We began with a nanobody that had no well-defined seat on its target: the model could not place it with any confidence. That target was a DUF2325 domain-containing protein from Marispirochaeta, possibly just one domain of it.

Target sequence: MKIVIAGGIKSMERQYKELSRQHGAKCTLFNRNVPDLAKRIRNANAVIVFTNEVSHKMASNCSKTCKKYSICIRRLSSSSMCKLEQALTEIVSNQKSA

Starting nanobody: QVQLQESGGGLVQAGDSLRLSCTTSGSTSRIARMGWFRQAPGEEREFGASIGRFGFPIYADSVKGRFTISRDNAKNTVYLQMNSLKAEDTAVYYCAASDEFVFILRTSAKYWGQGTQVTVSS

Every structure and binding change here was computed from modelled interfaces, and none was measured. Residues are numbered sequentially along each chain, without an antibody numbering scheme. Each round altered the working design, the best nanobody up to that point.

## Round 1

With Phe56→Arg + Phe101→Ser, the nanobody's predicted hold on the target loosened. Aromatic rings in its CDR2 and CDR3 loops gave way to polar side chains, but neither version had a reliable pose to explain the loss. We kept the starting design.

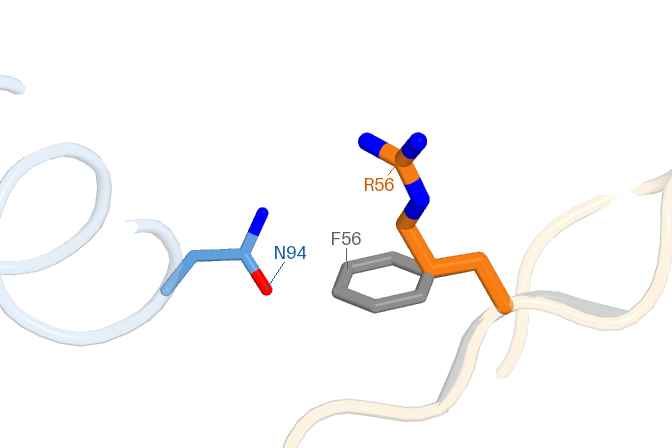
Phe56→Arg with target Asn94, the old binder overlaid on the new pose; old side chains are gray, new ones orange and target residues blue. Throughout, dashed lines are the polar contacts of just the one model drawn; the text counts only contacts that most of the models share.

## Round 2

After Phe56→Tyr + Ile58→Glu, the nanobody was predicted to bind more loosely. CDR2 gained a hydroxyl and a negative charge, yet its placement stayed uncertain, and we dropped the pair.

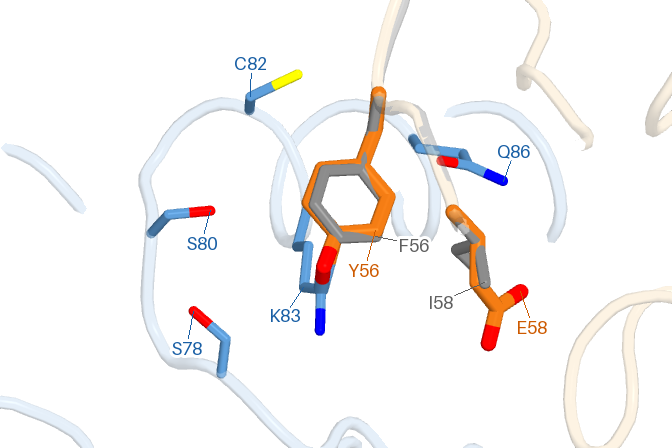
Phe56→Tyr + Ile58→Glu with target Ser80, Cys82, Lys83 and Gln86, the old binder overlaid on the new pose.

## Round 3

The outcome of Arg53→Glu + Phe54→Trp + Phe101→Leu was a predicted loss of binding. This reversed a charge and enlarged a ring in CDR2, and put an aliphatic side chain in CDR3. No dependable interface emerged, and none of the three was kept.

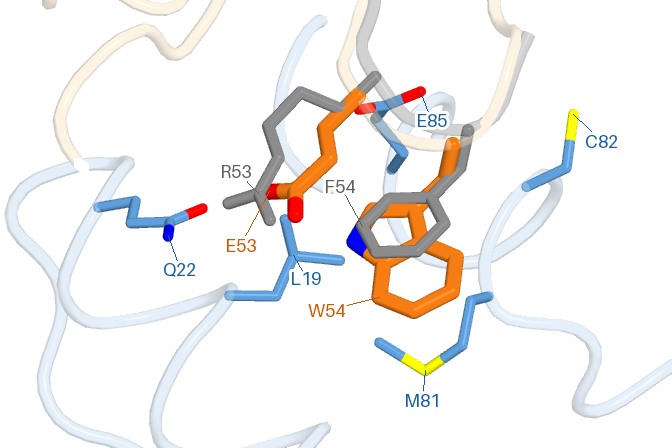
Phe54→Trp + Arg53→Glu with target Leu19, Gln22, Met81, Cys82 and Glu85.

## Round 4

Next came Arg53→Lys + Phe54→His + Phe101→Tyr, which diminished predicted binding. These were milder changes, preserving the positive charge and both rings, but the pose remained unresolved and we set them aside.

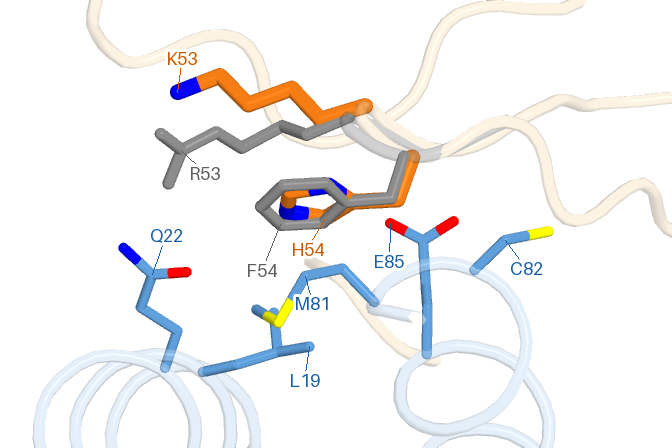
Phe54→His + Arg53→Lys with target Leu19, Gln22, Met81, Cys82 and Glu85.

## Round 5

With Phe56→Leu + Phe101→Ile + Leu105→Ile, the modelled hold weakened. All three positions in CDR2 and CDR3 stayed hydrophobic, and there were still no trustworthy contacts to interpret. The starting design stood.

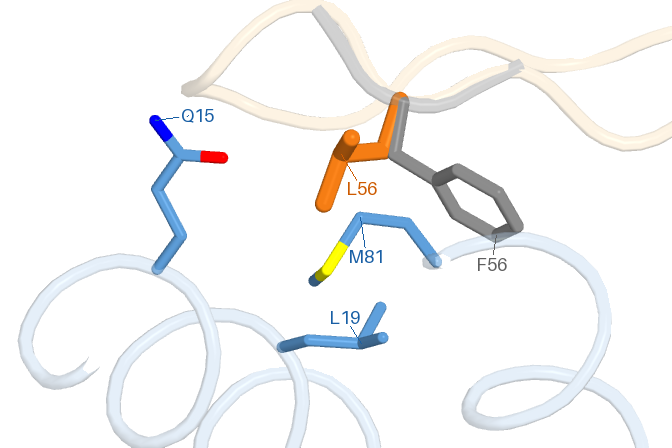
Phe56→Leu with target Gln15, Leu19 and Met81, the old binder overlaid on the new pose.

## Round 6

After Phe101→Met + Arg106→Ile, binding was expected to be looser. CDR3 traded a ring for a flexible chain and lost a positive charge without settling onto the target. Neither substitution went forward.

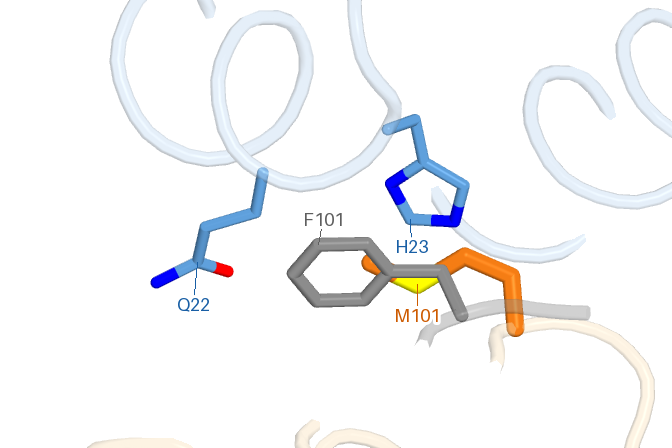
Phe101→Met with target Gln22 and His23.

## Round 7

The result of Phe56→Met + Leu105→Ile + Arg106→Lys was a loss in computed binding. A flexible side chain in CDR2 and two conservative changes in CDR3 left the pose in doubt, and we discarded them.

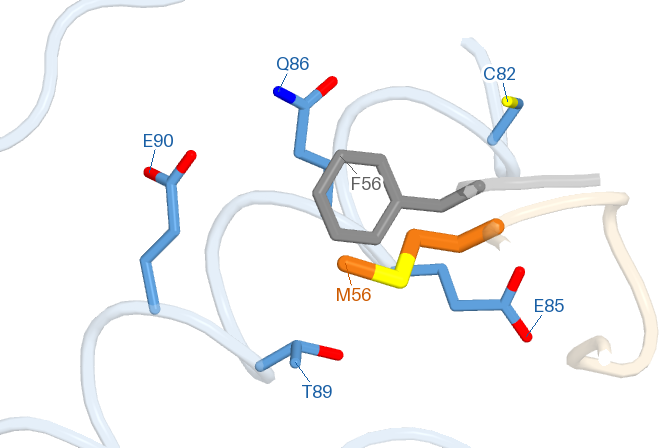
Phe56→Met with target Cys82, Glu85, Gln86, Thr89 and Glu90.

## Round 8

We then examined Phe101→Pro + Leu105→Arg, and predicted binding was enhanced. The nanobody now took a definite position, with Pro101 in CDR3 resting against target His23. Arg105 made no lasting contact.

Proline restricts the backbone and may have held the loop in a suitable shape, which would fit the poorer showing of every earlier variant at 101. Still, arginine could have contributed indirectly, and the two were never separated. Both entered the working design.

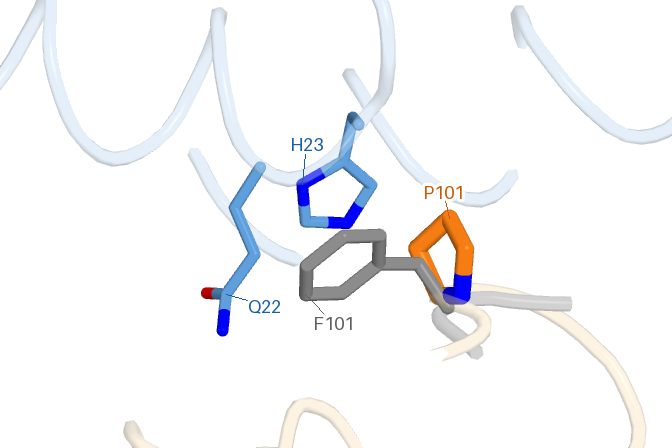
Phe101→Pro with target Gln22 and His23.

## Round 9

With Phe54→Tyr + Phe56→Ala, the predicted hold tightened. In CDR2, Tyr54 lay against target Leu19, Met81, Cys82 and Glu85, just as phenylalanine had, a largely nonpolar patch that suits a ring. Both positions kept their backbone hydrogen bonds to Glu85.

Ala56 still touched target Glu85 and Gln86 but no longer reached Thr89, which the nanobody's Ile58 now met. Its Arg53 lost a hydrogen bond to target Gln22. The smaller residue at 56 may have let the loop settle better, though the tyrosine could share the credit. We kept both.

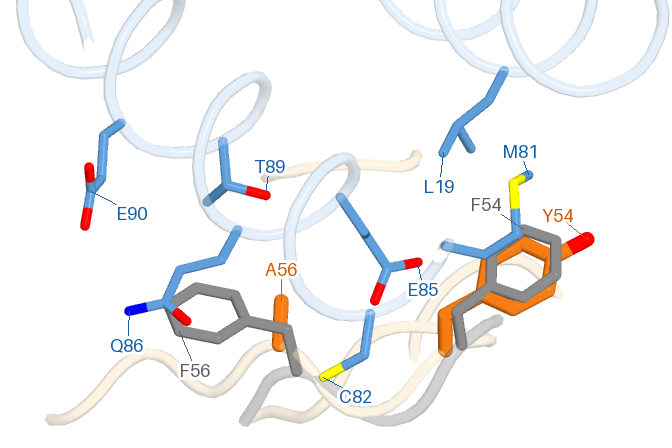
Phe54→Tyr + Phe56→Ala with target Leu19, Met81, Cys82, Glu85, Gln86 and Thr89.

## Round 10

After Gly52→Lys + Tyr54→Asn + Pro101→Thr, the nanobody was predicted to bind far more loosely, and its pose became uncertain again. Gly52 had only grazed target Glu85, and perhaps left no room for lysine. Asparagine removed the ring from the Leu19 and Met81 patch, while threonine replaced the proline beside His23. Any of these could have done the damage, and all were rejected.

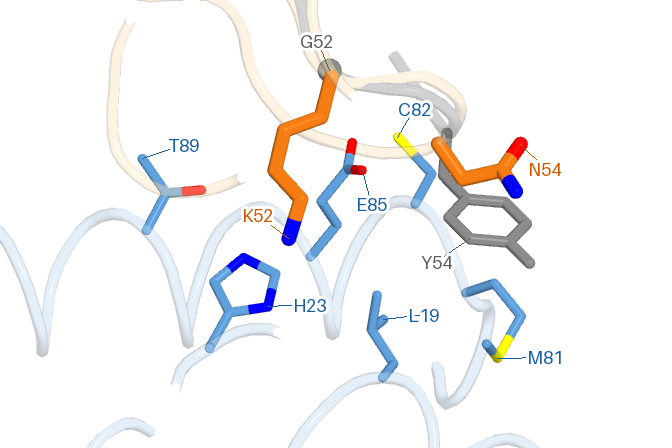
Tyr54→Asn + Gly52→Lys with target Leu19, Met81, Cys82 and Glu85, the variant overlaid on the earlier design's pose.

## Round 11

The outcome of Ala32→Ile + Pro57→Ala + Val102→Leu was a predicted gain in binding. In CDR1, Ile32 reached target Gln22, where alanine had made no stable contact. In CDR2, Ala57 just brushed Gln86.

In CDR3, Val102 had covered target Thr89 and Val92, and the longer leucine extended that contact to Ser93 and Lys96. Even polar residues offer carbon surfaces for packing, so the extra reach at 32 and 102 plausibly helped. All three went forward together.

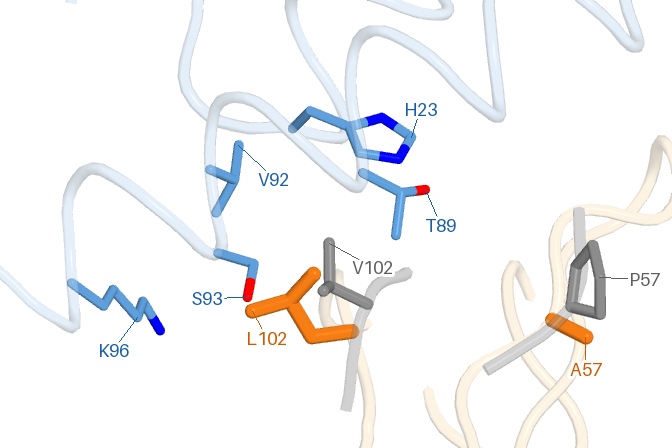
Val102→Leu + Pro57→Ala with target His23, Thr89, Val92, Ser93 and Lys96.

## Round 12

Next we tried Arg33→Ser + Gly52→Ser + Tyr54→Phe, which sharply diminished predicted binding and left no reliable pose. Arg33 in CDR1 had only skimmed target Thr89, and Gly52 had only skimmed Glu85.

Phenylalanine at 54 had supported a pose before, making it a less likely culprit. Gly52 had now been replaced in both variants that lost the pose, suggesting that the loop needed its small size or backbone freedom, although neither round isolated it. The working design stayed.

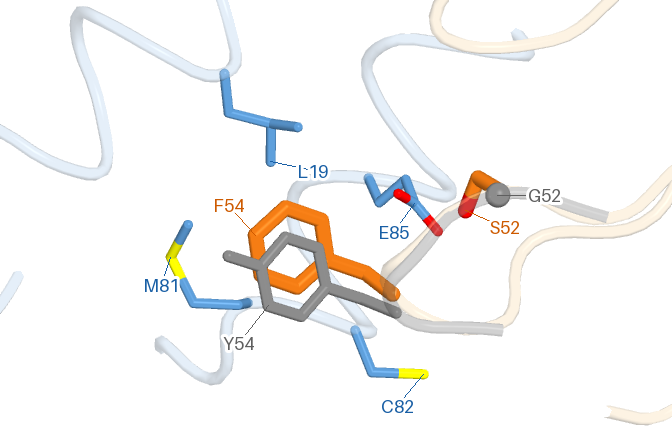
Tyr54→Phe + Gly52→Ser with target Leu19, Met81, Cys82 and Glu85, the variant overlaid on the earlier design's pose.

## Round 13

With Ala56→Gly + Pro101→Phe + Leu102→Ile, the modelled hold loosened greatly. Gly56 kept the backbone bond to target Glu85 but, lacking a methyl group, lost the packing on Glu85 and Gln86. Ile102 retained Thr89 and Val92 and picked up His23, while giving up Ser93 and Lys96.

Phe101 touched Gln22 as well as His23, and the nanobody's Ile32 lost its contact with Gln22, perhaps crowded out by the ring. The new contacts apparently did not repay the losses, and we kept none of these substitutions.

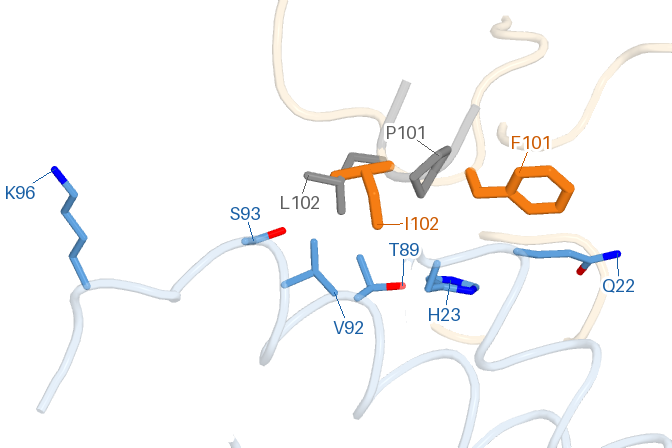
Leu102→Ile + Pro101→Phe with target Gln22, His23, Thr89, Val92, Ser93 and Lys96.

## Round 14

After Arg53→Asn + Phe103→Leu + Ile104→Thr, the nanobody was expected to bind more tightly. Asn53 preserved arginine's backbone hydrogen bond to target Glu85, so that bond needed no positive side chain. Positions 103 and 104 in CDR3 had no consistent target contact before or after, and the nanobody's Tyr54 lost touch with Cys82. The contacts did not explain the gain, but all three joined the working design.

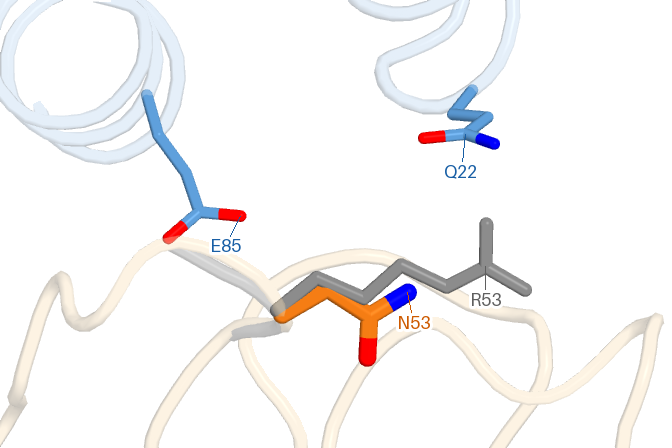
Arg53→Asn with target Gln22 and Glu85.

## Round 15

The result of Ile32→Leu + Gly55→Asp was a predicted loss of binding. Leu32 still met target Gln22, and Asp55 in CDR2 kept glycine's backbone bond to Glu85. With those contacts unchanged, we could only infer a cause: aspartate may have been repelled by the nearby glutamate, or strained a turn that favored glycine. We dropped the pair.

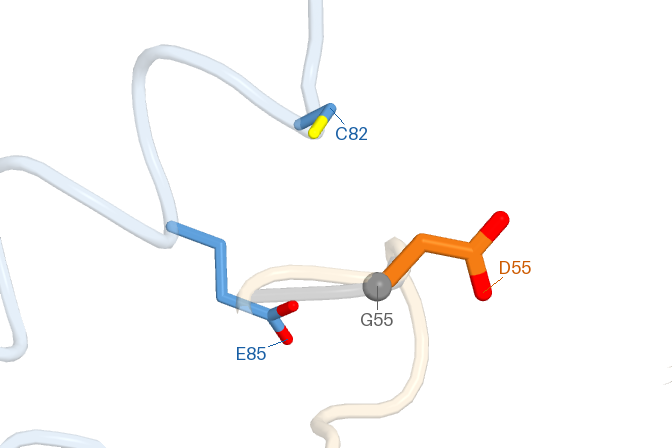
Gly55→Asp with target Cys82 and Glu85.

## Round 16

We then examined Gly55→Asn + Leu102→His, and predicted binding was greatly diminished. Asn55 maintained the backbone bond to target Glu85. Since it was neutral, charge repulsion could not account for both variants at 55, whereas a preference for glycine could.

His102 formed a hydrogen bond to the backbone of target Thr89 and packed against Thr89, Val92 and Ser93, but lost Lys96. A polar ring may have suited this surface less well than leucine, despite the new bond. Neither substitution was kept.

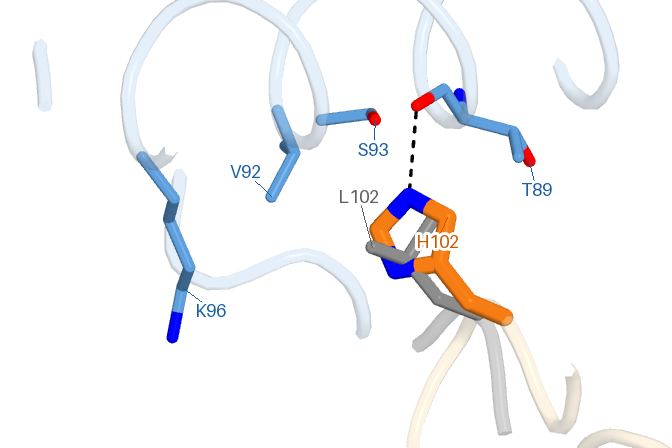
Leu102→His with target Thr89, Val92, Ser93 and Lys96.

## What the target asked for

The best design was the one from round 14, carrying the substitutions of rounds 8, 9, 11 and 14. It had a confidently modelled interface and was predicted to bind far better than the start.

Final nanobody: QVQLQESGGGLVQAGDSLRLSCTTSGSTSRIIRMGWFRQAPGEEREFGASIGNYGAAIYADSVKGRFTISRDNAKNTVYLQMNSLKAEDTAVYYCAASDEPLLTRRTSAKYWGQGTQVTVSS

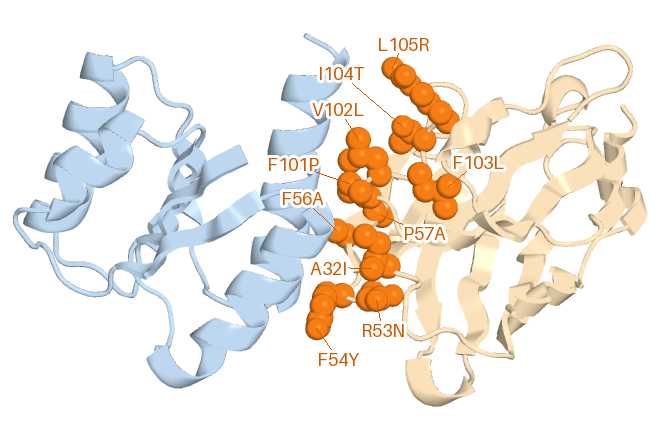
The final complex, with the target pale blue, the binder pale orange and side chains that differ from the start shown as orange spheres.

The predictions favored a binder lying across the target's helices, with the backbone of CDR2 residues 53 to 56 hydrogen-bonded to target Glu85. Around that anchor they favored an aromatic ring at 54, tyrosine here, against Leu19 and Met81, and a small alanine at 56 against Glu85 and Gln86. Elsewhere they favored isoleucine at 32 reaching Gln22, a rigid proline at 101 beside His23, and leucine at 102 stretching from Thr89 and Val92 to Ser93 and Lys96.

Because substitutions always came in groups, the cautions are inferences too. The predictions argued against replacing the binder's glycines at 52 and 55, losing the ring at 54, making 56 bulky or stripping it to glycine, giving up Pro101, or putting a residue at 102 that falls short of target Lys96.